Interviewer: The target is a PilZ domain-containing protein from Croceicoccus: MHALLQRKRPSAQARPRRYATAVGLTIPANLRPSGGRGFSTVVHDFSIGGFSGTAAEPLREGTLCWLYVPGIEPLACEVIWWRDNAVGCAFHDLLDFGTYETIVAGCRIPARL

The starting binder is a nanobody, numbered sequentially along its chain: QVQLQESGGGLVQAGGSLRLSCAASGSISRGDLMGWYRQAPGKQRELLASIIGDDFIDYADSVKDRFTISRDNAKNTVYLQINSLKPEDTAVYYCNSVKFRGFRGPDSYWGQGTQVTVSS

This is the structural model for those sequences.
């Protein structure tokens, strides 16, 4: 068990609604719901507070998940919403800026807009 | 606000092809998740294909060899080419647009649908 899953997490409703996001960046990743199978996702709107991405199957609000970005330790998060092939998740702890920059730098390719 | 209008459906013989179009009014960006769904009578709506930008494309296994999603950003339009049609492809086909907003919640928009009927 990763220690972050055992800590009191901030409520997603109490956080600022939006942090600055990496503009034009799209991150292939894997999302694994707790107790379920991981699936491939394309993460968009990545920030220190959370992200959104693709999810073909419904996920309930409050589902605990792990986000796997290649080269990064798994990131604990919680489903805030799911609608129409998309999911939004909040990280249990805000990402430190070094972790955020590592992820953004590893995916620094021109976005296809 | 985004409004979506599907077109290109109709009656077609088995083995035939159609190109469905989804014209958007309002702002669609390359980062929006565009998708095609279908719903046959008495069945749940199913995701067929999705696209973000030009390159992040995904298909349902049941259609990946026959269907192709594409977009023309100059025309603000998303297409679904549907080939080798079978009677079981008969359904109303819907276009969908999802704007990502991080963990705040999405905006999701649907078209009214276009009927595809495949005769044997």

Designer: All structures and binding changes here come from computer predictions, with nothing measured.

Interviewer: What does F103->S do in the binder's CDR3?

Designer: Predicted binding is greatly reduced. F103 rests against the target's Y19, G49, G50, C89 and A90, with a backbone hydrogen bond to W81, whereas the mutant has no reliable placement. Serine could still make that bond, so the missing ring is the likely cause.

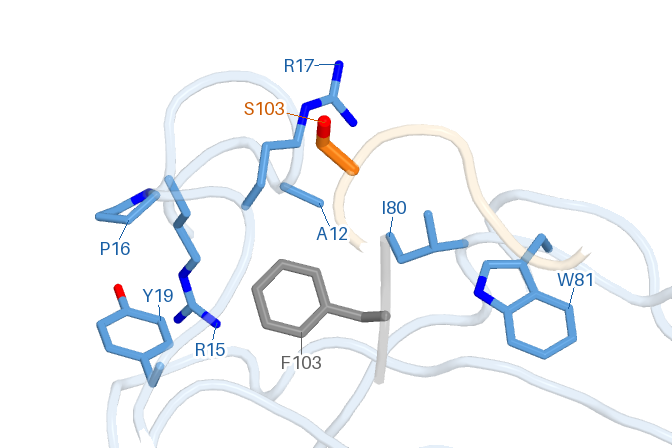
F103->S overlaid on the earlier pose near target Y19, I80 and W81, with the old side chain gray, the new one orange and target residues blue. These views use one predicted model apiece and draw its polar contacts as dashes; the text counts only contacts that most of the models share.

Interviewer: And G31->L, in CDR1?

Designer: Predicted binding is improved, and this becomes the working design. Glycine only grazes the target's H44. Leucine packs against target G24 and L113, and its backbone hydrogen-bonds to H44. The added nonpolar surface and new bond apparently outweigh the loss of a backbone bond between binder R101 and target D45.

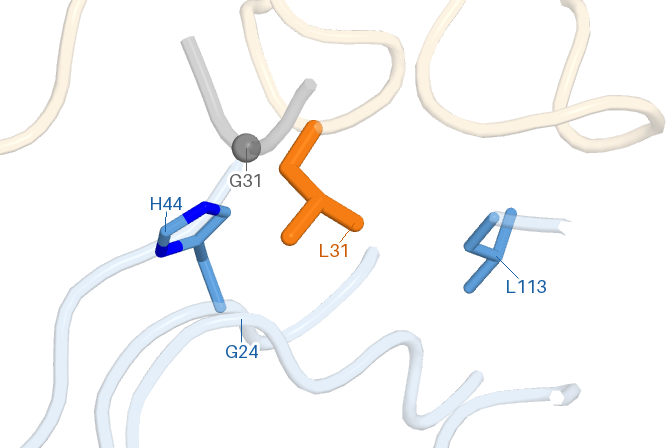
G31->L with target G24, H44 and L113.

Interviewer: What about I52->V in CDR2 together with S108->R in CDR3?

Designer: The pair leaves predicted binding sharply reduced. In the working design, I52 touches the target's V42, while S108 lies against R83 and hydrogen-bonds to D84. The mutant cannot be placed with confidence. Valine shortens a hydrophobic contact, and arginine brings bulk and positive charge beside target R83, so either could be responsible.

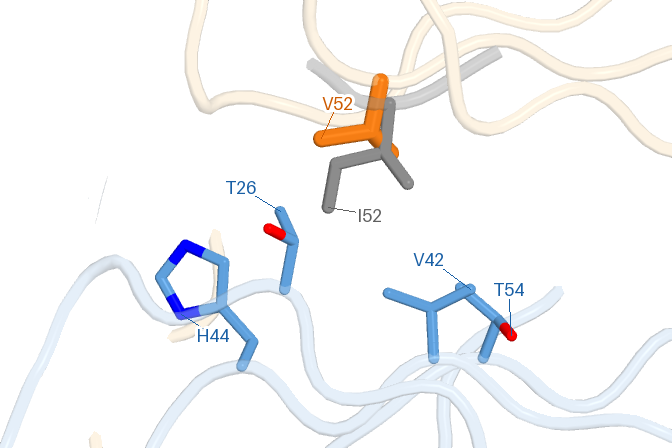
I52->V overlaid on the earlier pose near target T26, V42, H44 and T54.

Interviewer: How do G105->M and P106->W fare in CDR3?

Designer: Predicted binding is heavily reduced, with no dependable pose. G105 brushes the target's W81, and P106 packs against W81 and R83, with a backbone hydrogen bond to R83. Larger side chains may crowd this stretch, and replacing glycine and proline also changes how a loop can bend. Their effects can't be separated here.

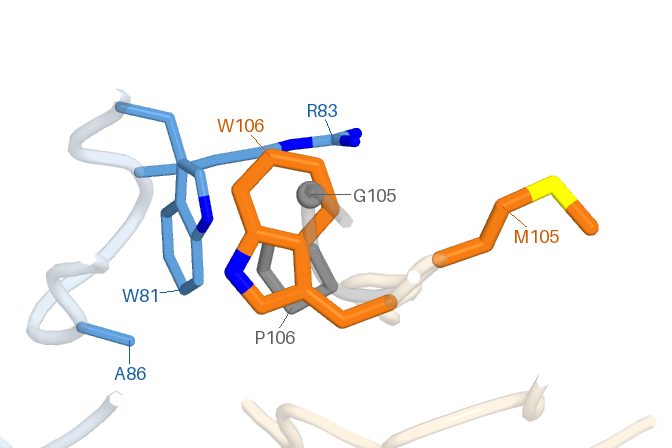
G105->M and P106->W overlaid on the earlier pose near target W81, R83 and A86.

Interviewer: What happens with V98->W, near the start of CDR3?

Designer: Again, predicted binding is greatly reduced. The compact valine sits against the target's D84, and with tryptophan no convincing complex emerges. There is probably too little room beside that target loop for a double ring.

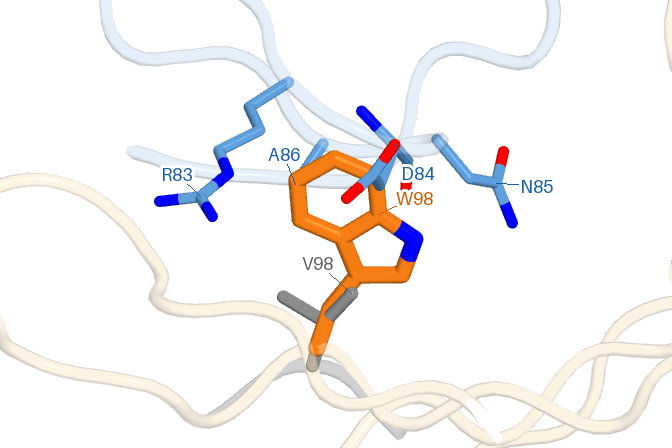
V98->W overlaid on the earlier pose near target R83, D84, N85 and A86.

Interviewer: And R101->L, further along CDR3?

Designer: Predicted binding is reduced. Both arginine and leucine only skim the target's D45, so the contacts don't explain it. Arginine's positive charge might offer a longer-range attraction to that aspartate, which leucine cannot supply.

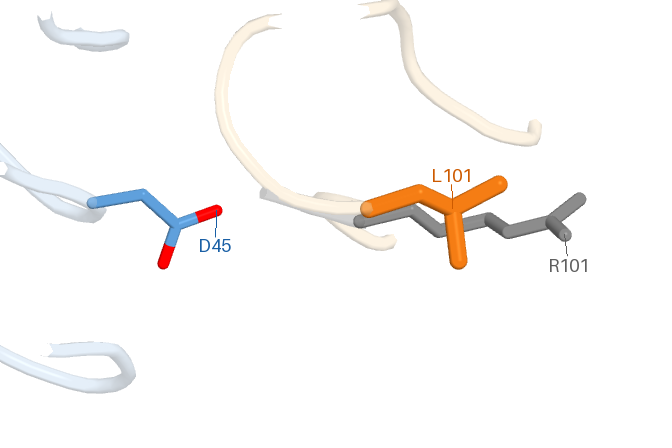
R101->L with target D45.

Interviewer: What does the neighbouring mutation F100->Y do?

Designer: It leaves predicted binding drastically reduced. F100 nestles among the target's H44, S52, G53, W81 and A86, while the tyrosine mutant finds no trustworthy pose. The only addition is a hydroxyl, which suggests a snug site lacking either the space or a hydrogen-bond partner for it.

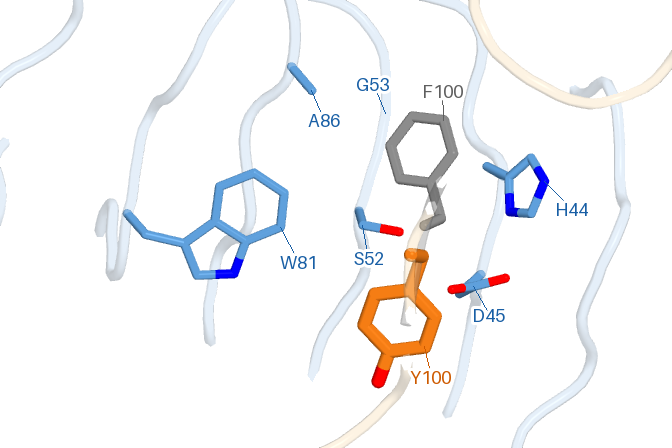
F100->Y overlaid on the earlier pose near target H44, S52, G53, W81 and A86.

Interviewer: How does F103->S behave now that the binder carries L31?

Designer: Predicted binding is greatly reduced here too. In this background F103 contacts the target's G50 and keeps its backbone bond to W81, and serine again leaves the placement uncertain. The gain in CDR1 doesn't seem to compensate for losing the ring.

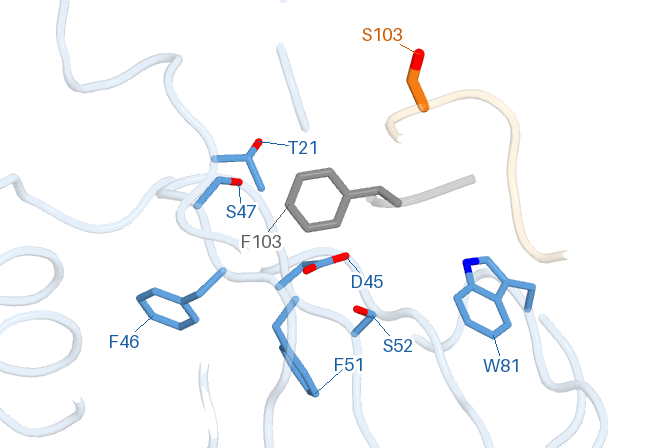
F103->S overlaid on the earlier pose near target F46, S47, F51 and W81.

Interviewer: What about F56->Y in CDR2 with P106->A in CDR3?

Designer: Predicted binding is greatly improved, and both mutations enter the working design. Y56 covers the same target residues as phenylalanine: T26, P28 and V42. A106 gives up proline's packing against target R83, but keeps the backbone bond to it and the contact with W81. Those changes don't account for so large a gain. Alanine may let the loop settle better, or tyrosine may suit a partly exposed patch, but neither can be credited alone.

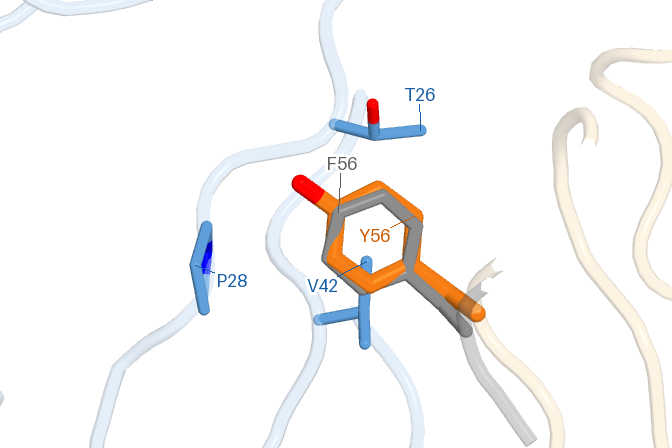
F56->Y with target T26, P28 and V42.

Interviewer: And D54->E in CDR2 with G102->S in CDR3?

Designer: With these, predicted binding is reduced. D54 has only a faint contact with the target's R112, and glutamate makes no lasting contact. G102 hydrogen-bonds through its backbone to target D45, whereas serine merely brushes D45, S52 and W81. The lost bond is a plausible cause, since glycine allows backbone shapes that serine resists, though E54 may contribute.

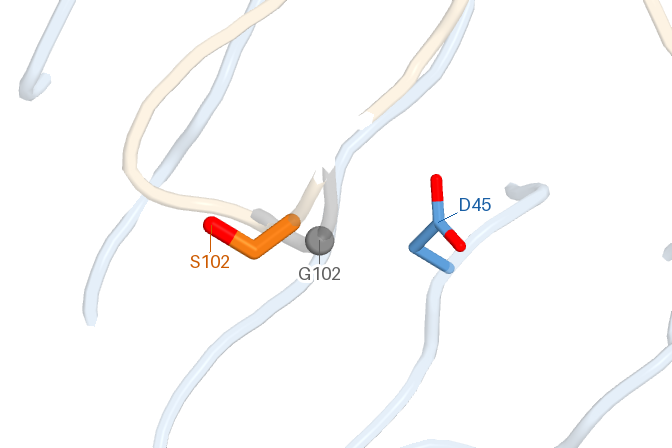
G102->S with target D45.

Interviewer: What comes of D58->N, in CDR2?

Designer: Predicted binding is improved, so N58 joins the working design. Aspartate has no persistent contact with the target, and asparagine just reaches its A56. That light touch explains little. Removing a negative charge at the edge of the interface, while keeping about the same size, may be what helps.

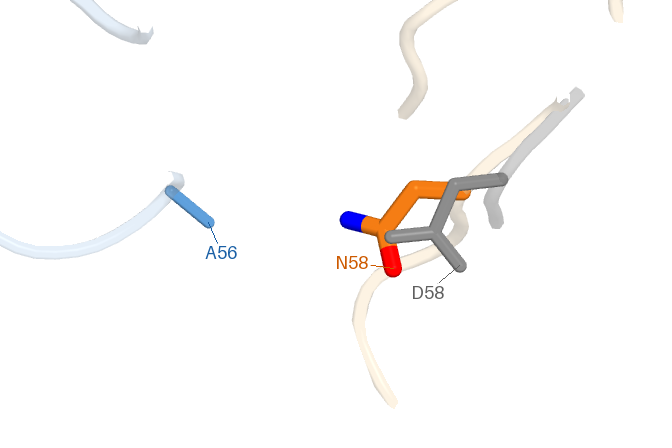
D58->N with target A56.

Interviewer: How about I52->A in CDR2 with D107->M in CDR3?

Designer: Predicted binding is severely reduced, and the pose becomes unreliable. I52 packs against the target's V42 and H44, while D107 grazes R83. Alanine would leave a gap, and methionine removes a negative charge near that arginine. Both mutants that shrink binder position 52 lose ground, but each carries a second mutation, so the case for isoleucine is only suggestive.

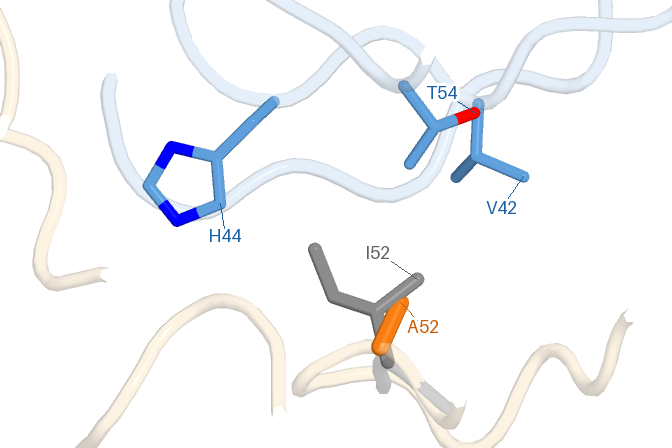
I52->A overlaid on the earlier pose near target V42, H44 and T54.

Interviewer: What does A106->D do in CDR3?

Designer: Predicted binding is greatly reduced, with no settled pose. A106 lies against the target's W81 and bonds through its backbone to R83. Aspartate might seem a partner for that arginine, but it would probably press a charge against the tryptophan ring. Given that proline and alanine both fit, the position appears to favor small nonpolar residues.

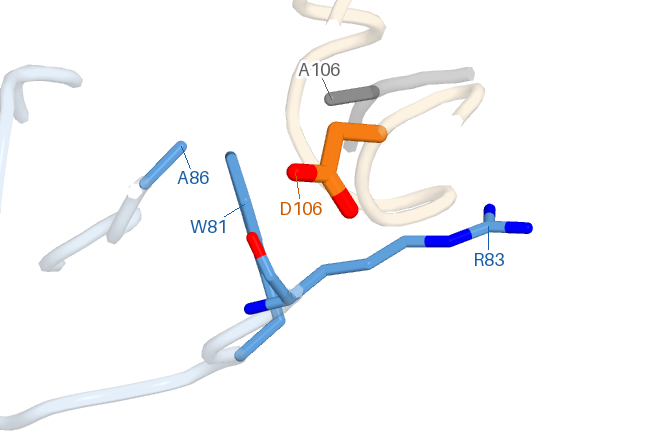
A106->D overlaid on the earlier pose near target W81, R83 and A86.

Interviewer: And L31->Y in CDR1 with R104->P in CDR3?

Designer: Together they leave predicted binding reduced. Y31 keeps leucine's contact with target G24 and backbone bond to H44, and adds packing against H44. P104 retains arginine's backbone bond to target W81. Elsewhere, binder I52 gains contact with target T54, and binder V98 with D84 and A86, but binder F103 loses its backbone bond to W81. Proline may distort the loop next to F103, although tyrosine can't be ruled out. Extra contacts don't guarantee a better prediction.

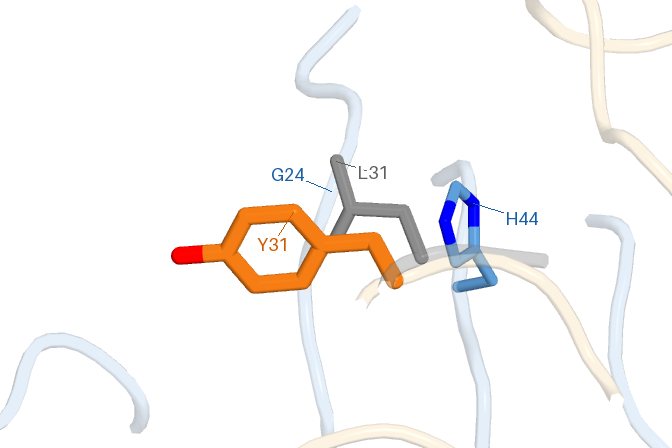
L31->Y with target G24 and H44.

Interviewer: What happens with S108->Q in CDR3?

Designer: This mutant's predicted binding is sharply reduced. Serine fits against the target's R83 and hydrogen-bonds to D84, while glutamine yields no credible placement. Glutamine can hydrogen-bond too, so its length is the likelier problem. That would also fit the earlier mutant carrying arginine here.

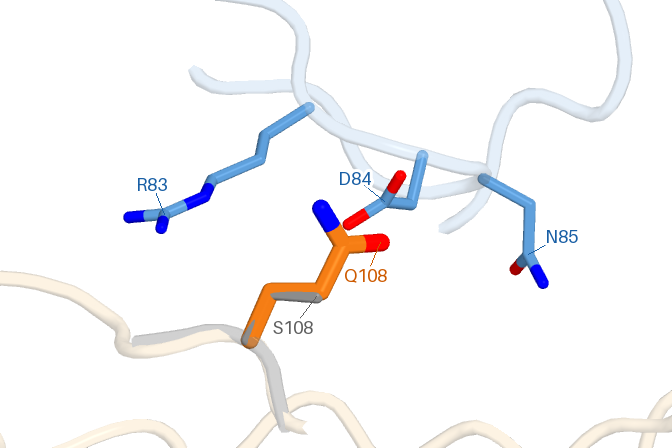
S108->Q overlaid on the earlier pose near target R83, D84 and N85.

Interviewer: What about N58->Y in CDR2 with F103->Y in CDR3?

Designer: Predicted binding is greatly reduced, and the binder's position is uncertain. N58 only skims the target's A56, but F103 is now surrounded by target S47, G49, G50, F51, S52, I80 and A90, with its backbone bonded to W81. A hydroxyl may be hard to fit into that pocket, though the added bulk at binder position 58 could also be to blame.

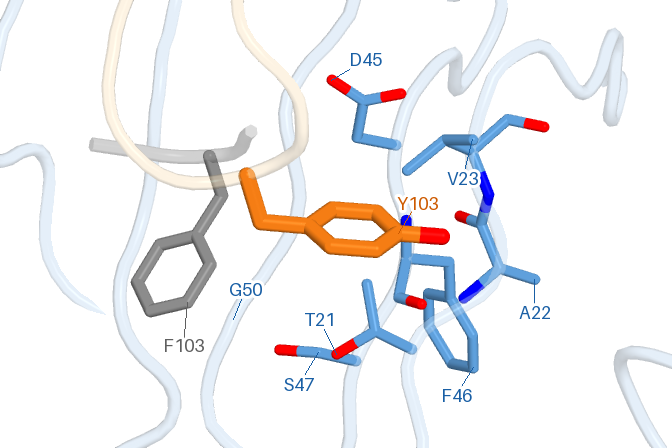
F103->Y overlaid on the earlier pose near target D45, F46, S47 and G50.

Interviewer: And N96->Y, at the base of CDR3?

Designer: Predicted binding is heavily reduced. Asparagine lightly touches the target's D84, whereas tyrosine packs against D84 and N85 and hydrogen-bonds to N85. But the binder shifts: its L31 loses both the contact with target G24 and the bond to H44, and its L33 leaves target A86. The ring seems to act as a wedge, gaining locally at the expense of CDR1.

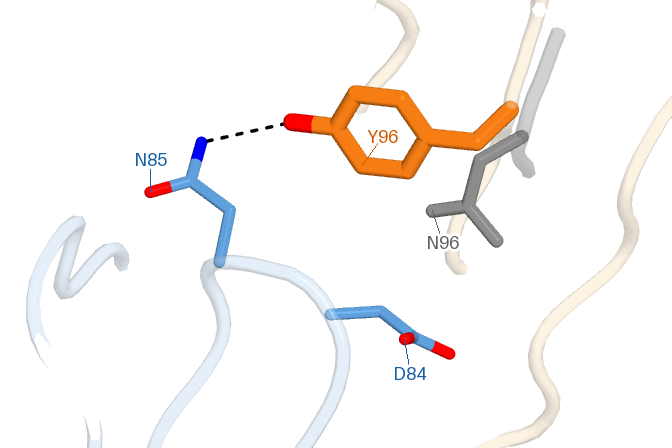
N96->Y with target D84 and N85.

Interviewer: Which design comes out best overall?

Designer: The working design with G31->L, F56->Y, D58->N and P106->A. Its predicted binding is greatly improved over the start, and its interface is modelled with confidence. Its sequence is: QVQLQESGGGLVQAGGSLRLSCAASGSISRLDLMGWYRQAPGKQRELLASIIGDDYINYADSVKDRFTISRDNAKNTVYLQINSLKPEDTAVYYCNSVKFRGFRGADSYWGQGTQVTVSS

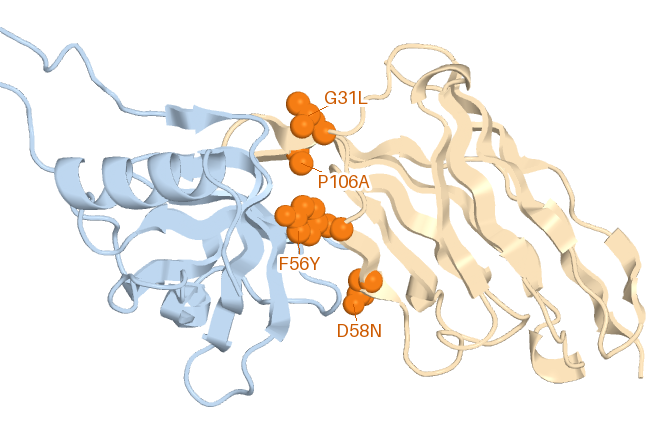
The final complex, with the target pale blue, the binder pale orange and side chains that differ from the start as orange spheres.

Interviewer: So what does this target want from a binder?

Designer: The predictions favor a CDR3 that fits closely against the target's strands. Binder F100 packs among target H44, S52, G53, W81 and A86, and binder F103 fills the pocket around G50, with phenylalanine preferred at both. Backbone hydrogen bonds run from binder G102 to target D45, from F103 and R104 to W81, and from A106 to R83. Binder position 106 suits a small nonpolar residue, 108 a short polar one that reaches target D84, and 101 arginine over leucine.

Around that core, the predictions favor leucine at binder position 31 beside target G24, probably isoleucine at 52 against V42 and H44, an aromatic ring at 56 over T26, P28 and V42, and neutral asparagine at 58. The binder's L33, Y37 and L47 meet target N85, and its W110 rests on D84, although no mutant tests those positions.

They disfavor bulk at binder positions 96, 98 and 108, a hydroxyl on F100, loss of the ring at 103 and a negative charge at 106. Mutations that cost CDR3 its backbone bonds at 102 or 103 also look best avoided.